Shaping a nanobody against an antitoxin domain

The target chain ends in an arginine, whose long, positively charged side chain sits at the binding site beside helices bearing aromatic and aliphatic residues. This target is an Antitoxin Xre/MbcA/ParS-like toxin-binding domain-containing protein, and the binder is a 124-residue nanobody. Every structure and outcome here is computed rather than measured.

Target sequence: MSMQDMYLSAFKQEHWDTFVELFDEWYATLPTEWKEEARLRGIPEDIGRVLLCEMKDSALKWIEKKVPALGDQSPASYLETEEGTNALRAAILRMPR

Starting nanobody: EVQLVESGGGLVQPGGSLRLSCAASGFNFRLSTMSWVRQAPGKGLEWVAVIYLVESLTDYVDSVKGRFTISRDNAKKSLYLQMNSLRAEDTAVYYCAREDSKDRINFSYENYVRGQGTLVTVSS

Co-folded model of the target and the binder:
């Protein structure tokens, strides 16, 4: 079972939806330029909302970086499929804070 | 400064229950991932349970799944561990822990800030 498969099996939409709402006020304060850049890079809007709030200008570098918690794959590689995208959501939910 | 104060430990028979509490101060509790960790006599520190920012999202070490429940009350800045069906091997000092979040890229729980702990003894 791959790391993506493990995260996918743990994904629940209700957890993700509740989590993203925590960022609504913060996201409203962010520059439009950042939001547009994330969109142009193909980052789903909901994932972009979380990443831009927490990582600011580093979000786009992180997307391309191999991450040990993702099985040494990049978030961008997860985003290549719908299942991988949900796996990434499950992983983001579990980031240390 | 960060302060974590555990309470609720004691002596209990196998099969019994205890509820541990942790009072937190000095940090934004609501926006922190919180954990319980334990140290059995003569052993190293073992992770037990974690609760994330979404209160219904929790994870447990396999040996306590179905028996322990972690929960939080953000208004009271309190973390809880309900322990049911206790076993002798659950005997340990239990610590409320906040993870040092400096290493987001690794999703690591390596750096714990913890209190002085509360002793749980499960014995006949």
């Amino acid at each position: 079972m791959s790391m993506q498969d493990m995260y996918l099996s743990a994904f629940k939409q209700e957890h993700w939806d509740t989590f993203v709402e925590l960022f609504d006020e913060w996201y409203a304060t962010l520059p439009t330029e950042w939001k547009e850049e994330a969109r142009l890079r193909g980052i789903p809007e909901d994932i972009g909302r979380v990443l831009l709030c927490e990582m600011k200008d580093s979000a786009l570098k992180w997307i391309e970086k191999k991450v040990p918690a993702l099985g040494d794959q990049s978030p961008a590689s997860y985003l290549e499929t719908e299942e991988g995208t949900n796996a990434l959501r499950a992983a983001i939910l579990r980031m240390p804070r | 400064e960060v302060q974590l104060v555990e309470s609720g430990g004691g002596l209990v028979q196998p099969g019994g229950s205890l509820r541990l509490s942790c009072a937190a101060s000095g940090f934004n509790f609501r926006l922190s991932t919180m954990s319980w960790v334990r140290q059995a006599p003569g052993k190293g520190l073992e992770w037990v349970a974690v609760i994330y920012l979404v209160e219904s999202l929790t994870d447990y070490v396999d040996s306590v799944k179905g028996r322990f429940t972690i929960s939080r009350d953000n208004a009271k800045k309190s973390l809880y561990l309900q322990m049911n069906s206790l076993r002798a091997e659950d005997t340990a000092v239990y610590y409320c822990a906040r993870e040092d979040s400096k290493d987001r890229i690794n999703f690591s729980y390596e750096n714990y800030v913890r209190g002085q702990g509360t002793l749980v003894t499960v014995s006949s």

Numbering is sequential along each chain, with no antibody scheme. Of the nanobody's binding loops, CDR1 starts beside the target's terminal Arg97, CDR2 covers the target helix around His15 and reaches Arg94, and CDR3 spans target Glu54, Trp62 and Met95. Each step mutates the binder and is compared with the running best, initially the starting design.

Binder Leu31 in CDR1 only grazes target Arg97. Is Leu31Met bad news for binding? No, predicted binding rises sharply, and Met31 joins the running best. The methionine settles against target Phe23. Its longer, unbranched side chain probably reaches an aromatic surface that leucine cannot, and its polarizable sulfur suits such a neighbor.

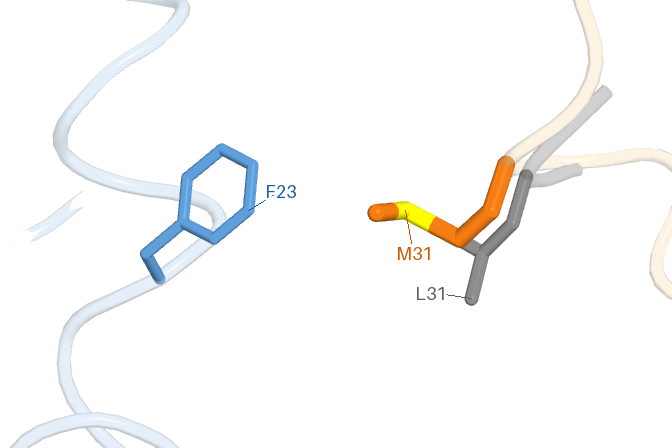
Leu31Met beside target Phe23, with the old side chain gray, the new one orange and the target blue. The close-ups each come from a single predicted structure, whose polar contacts are dashed; only those that persist from model to model count as bonds in the text.

Binder Val54 in CDR2 rests on target His15, Thr18 and Phe19, while binder Phe107 in CDR3 meets target Ala69, Ala91, Met95 and Pro96. Should Val54Met with Phe107Met be avoided? Yes, modelled binding drops steeply, and the pair is discarded. The nanobody can no longer be placed reliably. Separate nonpolar patches change at once, so neither mutation can take the blame alone.

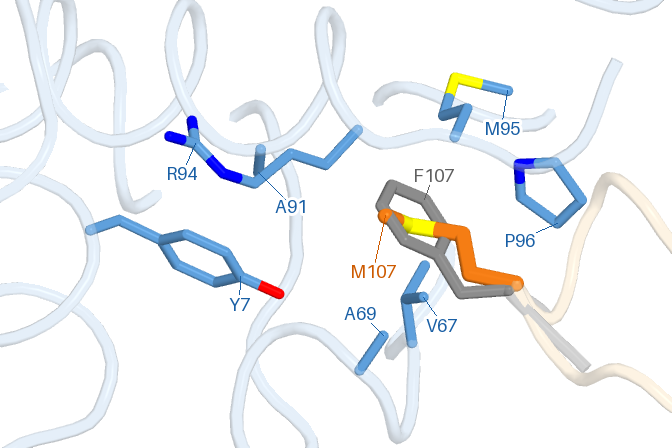
Phe107Met among target residues including Ala69, Ala91, Met95 and Pro96.

What does Phe107Val do to affinity, replacing only the ring that lies against target Ala69, Ala91, Met95 and Pro96? It reduces predicted affinity, so Phe107 stays. Valine finds no lasting contact. Binder Asp59 also loses its salt bridge to target Arg94, and binder Ile105 its backbone hydrogen bond to target Trp62. Valine is hydrophobic but probably too short to fill the ring's place.

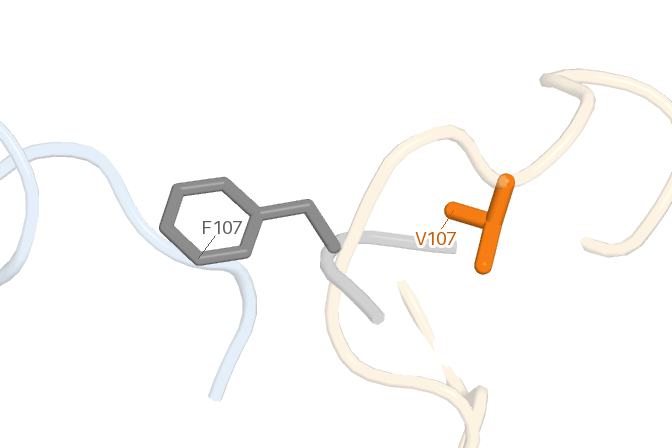
Phe107Val, with the old binder laid onto the new pose and no target residue near enough to draw.

Binder Arg104 in CDR3 brushes target Met95, Pro96 and Arg97 in the running best. Would the nanobody bind better or worse after Arg104Tyr? Worse, according to the prediction, and the variant is set aside. Tyrosine lies against target Glu54, Met55 and Met95, but the bridge from binder Asp59 to target Arg94 disappears. In this setting, the added packing may not repay what is lost elsewhere.

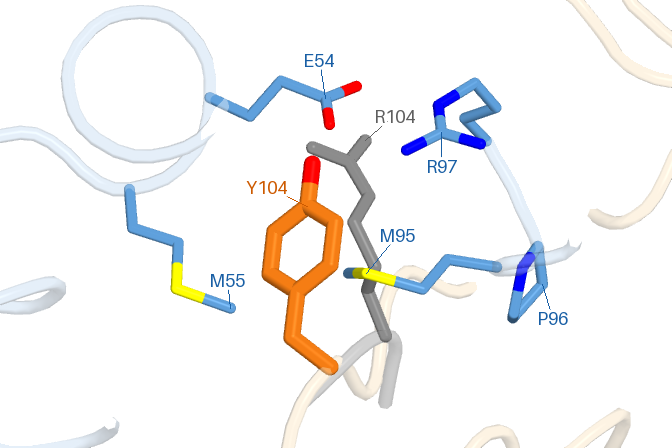
Arg104Tyr with target Glu54, Met55, Met95, Pro96 and Arg97.

Binder Tyr52 in CDR2 leans on target Arg94. How does Tyr52Ser rate as a modification? Very harmful to predicted binding, so tyrosine stays. No dependable bound arrangement emerges. An aromatic ring offers arginine a broad face to lie against, and little serine presumably cannot replace it.

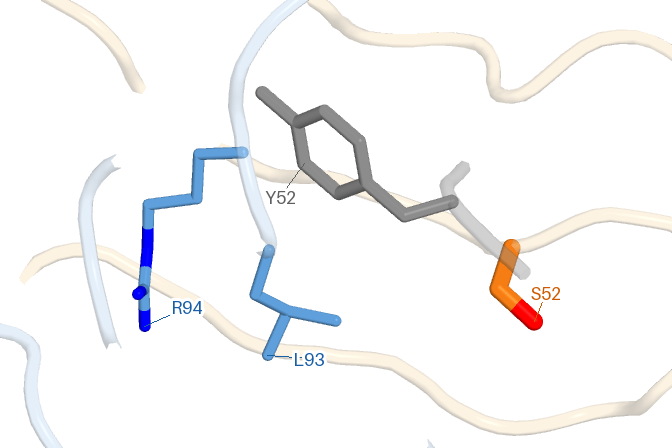
Tyr52Ser beside target Leu93 and Arg94.

The next step returns to the binder ring among target Ala69, Ala91, Met95 and Pro96. Does Phe107Ile damage the interface? Yes, binding is expected to suffer, and Phe107 is retained. Isoleucine holds no consistent contact. Binder Thr33 gains a hydrogen bond to the target's Arg97 backbone, but binder Leu57, Asp59 and Ile105 lose interactions with target His15, Arg94 and Trp62, respectively. As with valine, hydrophobicity without the ring's reach and shape seems insufficient.

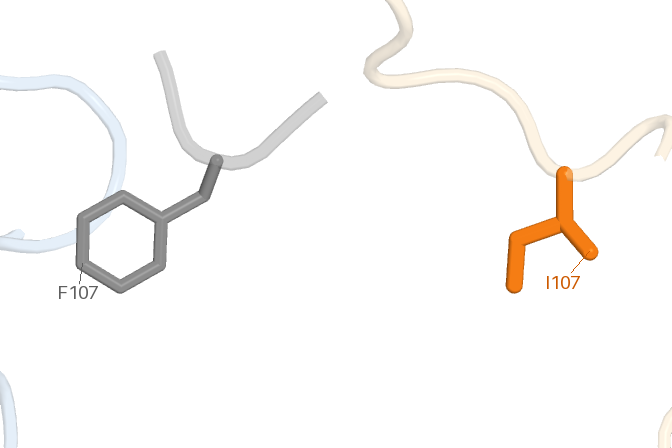
Phe107Ile, with the old binder laid onto the new pose and no target residue within drawing range.

Binder Leu53 nestles against target Phe19, Leu22 and Arg97, and binder Ser101 skims target Pro96 and Arg97. Is Leu53Asp with Ser101Lys bad news for binding? Yes, predicted binding suffers badly, and neither is kept. The complex has no trustworthy geometry. Aspartate brings charge to a largely oily patch, and lysine adds positive charge near an arginine; either or both could be responsible.

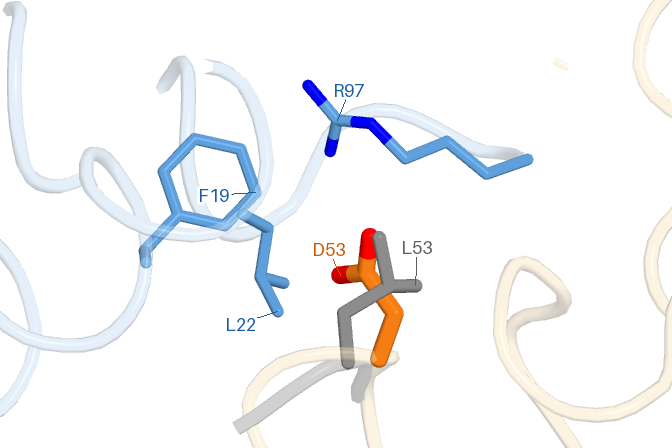
Leu53Asp, with the variant laid onto the earlier pose beside target Phe19, Leu22 and Arg97.

Should Tyr52Arg, which replaces the ring resting on target Arg94, be avoided? Yes, computed binding falls a long way, leaving the running best unchanged. The new arginine still touches target Arg94, but binder Asp59 loses its salt bridge there, and binder Arg104 now sits near the like charge of target Arg97. Extra positive charge probably fits poorly against this already positive stretch.

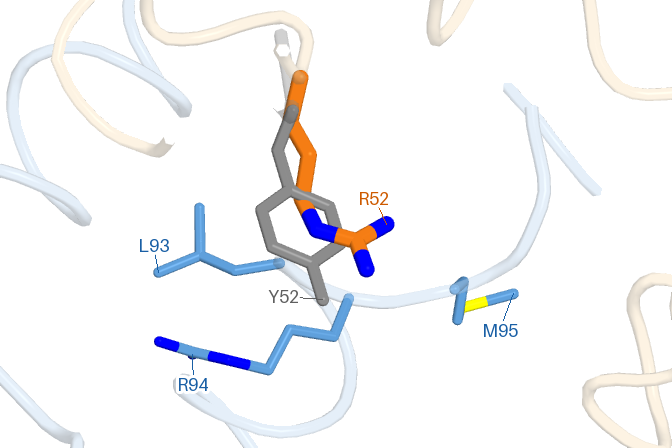
Tyr52Arg with target Leu93, Arg94 and Met95.

Binder Ser32 lightly touches target Arg97, and binder Val54 sits on target His15, Thr18 and Phe19. What do Ser32Asp and Val54Ile together do to affinity? They greatly reduce it in the prediction, and both are dropped. With no reliable placement, contacts cannot explain the result. Isoleucine might crowd the helix, or aspartate might be costly to shield from water, but the pair does not separate these possibilities.

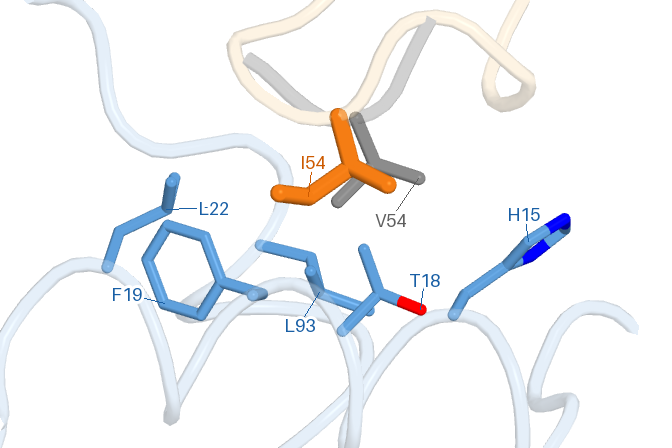
Val54Ile, with the variant laid onto the earlier pose near target His15, Thr18 and Phe19.

Binder Glu99 in CDR3 makes only glancing contact with target Arg97. Would the nanobody bind better or worse after Glu99His? Better, the prediction says, and His99 joins Met31 in the running best. Histidine itself just skims target Pro96 and Arg97. Elsewhere, binder Thr33 gains a hydrogen bond to the target's Arg97 backbone and binder Arg104 meets target Glu54, while binder Phe107 leaves target Pro96. The benefit may be indirect, arising from how the loops settle.

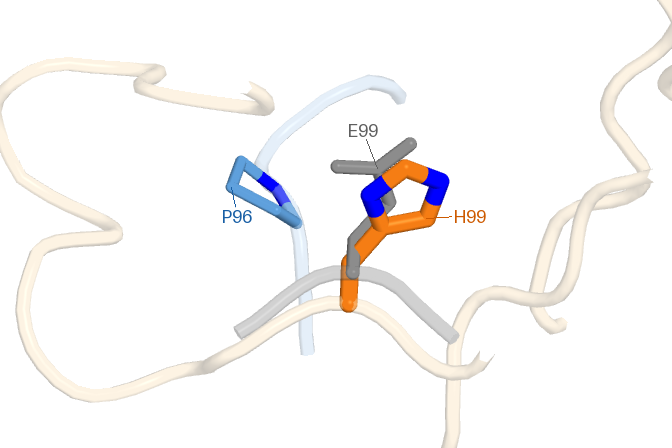
Glu99His beside target Pro96.

Binder Met31 now lies against target Leu22 and Phe23. How does the reversal Met31Leu rate? Strongly harmful to modelled binding, so methionine stays. Leucine gives up the helix contacts and merely brushes target Arg97 again. This mirrors the first step and supports the idea that reaching the hydrophobic patch matters.

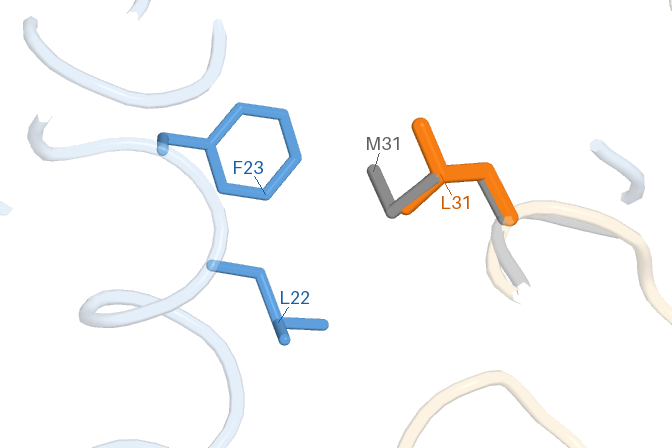
Met31Leu with target Leu22 and Phe23.

Binder Ser101 in CDR3 now rests against target Arg97. Does Ser101Thr damage the interface? No, predicted binding holds about level, and the running best keeps serine. Threonine makes the same contact, so its extra methyl group appears to be tolerated without adding anything useful.

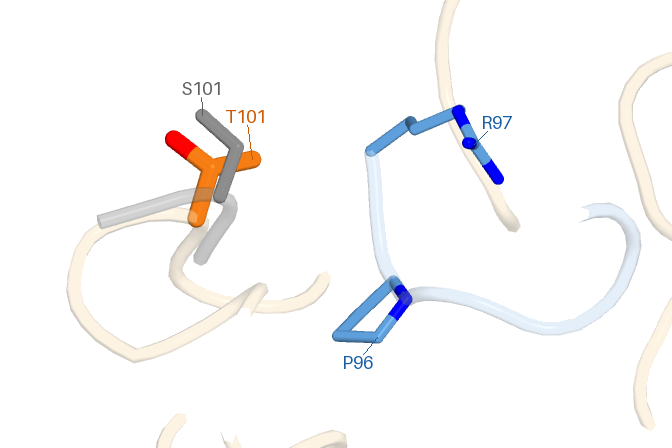
Ser101Thr beside target Pro96 and Arg97.

Binder Ser32 in CDR1 scarcely reaches target Arg97. Is Ser32Ile bad news for binding? Yes, computed binding suffers, and serine remains. Isoleucine presses against target Arg97, and binder His99 and Phe107 gain packing with target Pro96. However, binder Arg104 and Ile105 lose theirs with target Glu54 and Met55, respectively. The added bulk may shift the nanobody toward the target's tail at the expense of the neighboring helix.

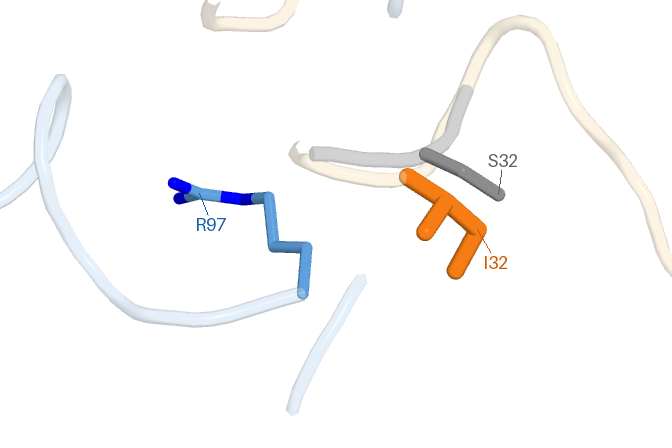
Ser32Ile beside target Arg97.

Binder Tyr109 in CDR3 hydrogen-bonds to the backbone of target Arg94 and covers target Pro96. Should Tyr109Met be avoided? Yes, predicted binding drops, and the mutation is left out. Methionine keeps the proline contact, which binder Phe107 also regains, but the hydrogen bond is gone. That loss may matter in this setting, though it does not show that the bond is indispensable.

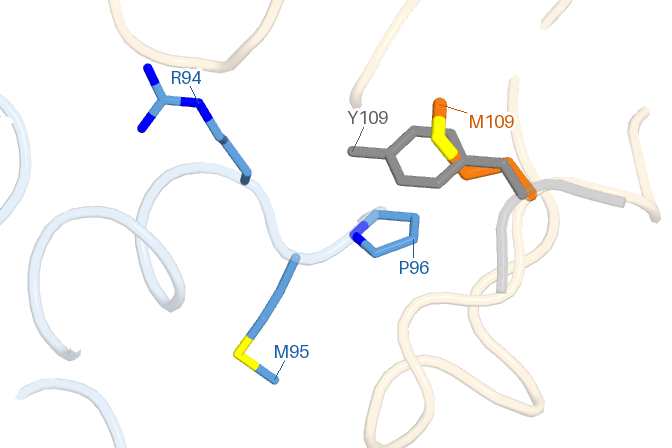
Tyr109Met with target Arg94, Met95 and Pro96.

Binder Leu53 contacts target Phe19, Leu22 and Arg97, while binder Tyr109 holds target Arg94 and Pro96. What does combining Leu53Trp with Tyr109Met do to affinity? It cuts predicted affinity severely, and the pair is rejected. No convincing bound structure results. Since Tyr109Met alone does less harm, tryptophan probably adds to the damage, perhaps by overfilling the space that leucine occupies.

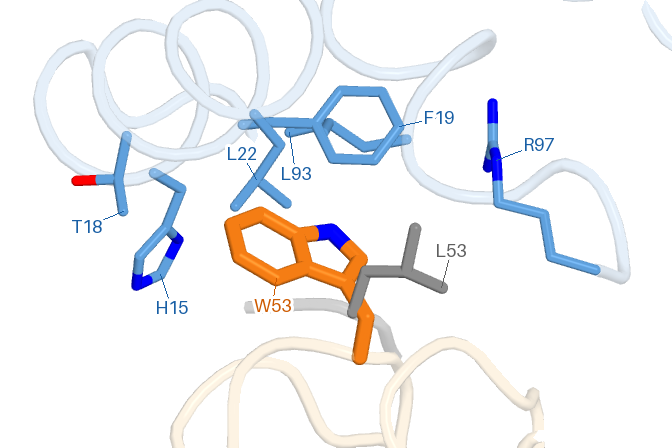
Leu53Trp among target residues including Phe19, Leu22 and Arg97.

Binder Tyr52 still lies along target Arg94. Would the nanobody bind better or worse after Tyr52Gln? Worse, as modelled, so tyrosine is kept. Glutamine only grazes target Leu93, Arg94 and Met95, although binder Thr33 picks up target Pro96. Taken with serine and arginine, this suggests that neither polarity nor length substitutes for the aromatic face.

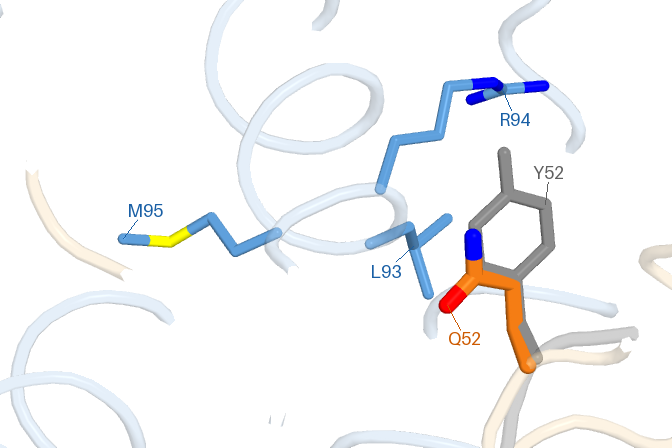
Tyr52Gln with target Leu93, Arg94 and Met95.

Binder Arg104 now forms a salt bridge with target Glu54 and touches target Met95, close to the positive target Arg97. Binder Tyr109 retains its hold on target Arg94 and Pro96. How does Arg104Tyr with Tyr109Leu rate? Beneficial for predicted binding, and both enter the running best.

Binder Tyr104 hydrogen-bonds to the backbone of target Glu54, lies against target Met55, Trp62 and Met95, and makes a backbone hydrogen bond to that tryptophan. Binder Leu109 keeps the contact with target Pro96, now joined by binder Thr33. Binder Ile105 trades its links to target Met55 and Trp62 for packing against target Pro68 and a hydrogen bond between its backbone and that of target Ala69. Binder Ser101 leaves target Arg97.

Broader packing and less charge repulsion may explain the gain. Yet Arg104Tyr alone fares worse before His99 is present, and Tyr109Leu is never tested alone, so neither earns separate credit.

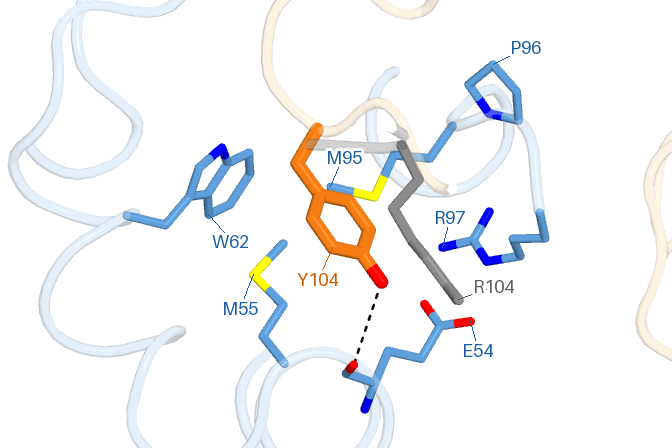
Arg104Tyr among target residues including Glu54, Met55, Trp62 and Met95.

In this altered loop, binder Ser101 just brushes target Pro96. Does Ser101Thr damage the interface here? No, binding is expected to stay about the same, and serine is again retained. Threonine has no persistent target contact, suggesting that this position contributes little directly.

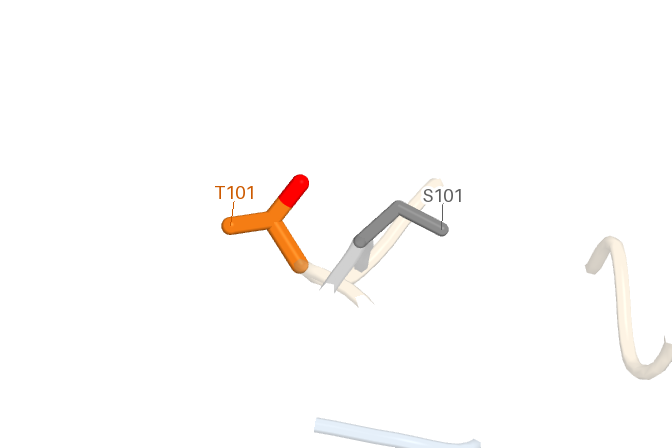
Ser101Thr, with no target residue close enough to draw.

The best design overall carries Leu31Met, Glu99His, Arg104Tyr and Tyr109Leu. Its predicted binding is far better than the starting design's, and its interface is modelled with confidence.

Final nanobody: EVQLVESGGGLVQPGGSLRLSCAASGFNFRMSTMSWVRQAPGKGLEWVAVIYLVESLTDYVDSVKGRFTISRDNAKKSLYLQMNSLRAEDTAVYYCARHDSKDYINFSLENYVRGQGTLVTVSS

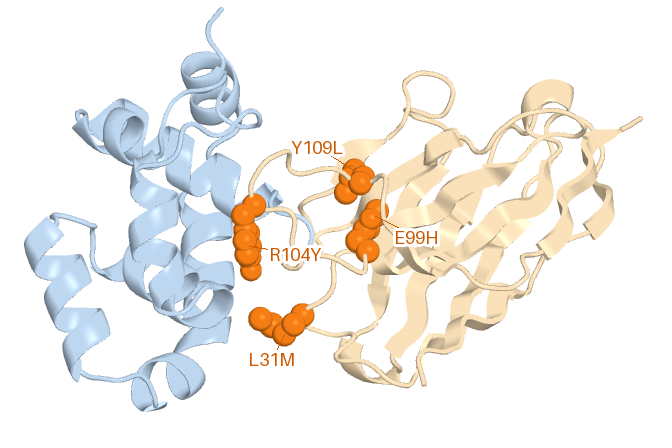
The whole final complex, with the target pale blue, the binder pale orange and the side chains that differ from the start as orange spheres.

For this target, the predictions favor well-fitted nonpolar side chains supported by hydrogen bonds to the target backbone. Along the target helix from His15 to Phe23, they favor a long, flexible methionine at binder position 31 and the moderate sizes of binder Leu53 and Val54, although those two are changed only in pairs. Binder Ser56 adds a hydrogen bond to target His15. Near the target's tail, aromatic rings are preferred: binder Tyr52 against target Arg94, and binder Phe107 among target Ala69, Ala91, Met95 and Pro96. Binder Thr33 holds the backbone of target Arg97.

Elsewhere in CDR3, the predictions favor histidine over glutamate at 99 and, on that background, Tyr104 together with Leu109, while position 101 accepts serine or threonine. They disfavor giving up the rings at binder positions 52 and 107, leucine at 31, isoleucine at 32, methionine alone at 109 and, less certainly, charge or great bulk at 53. A new local contact can come with losses elsewhere, so each mutation is best judged across the whole interface.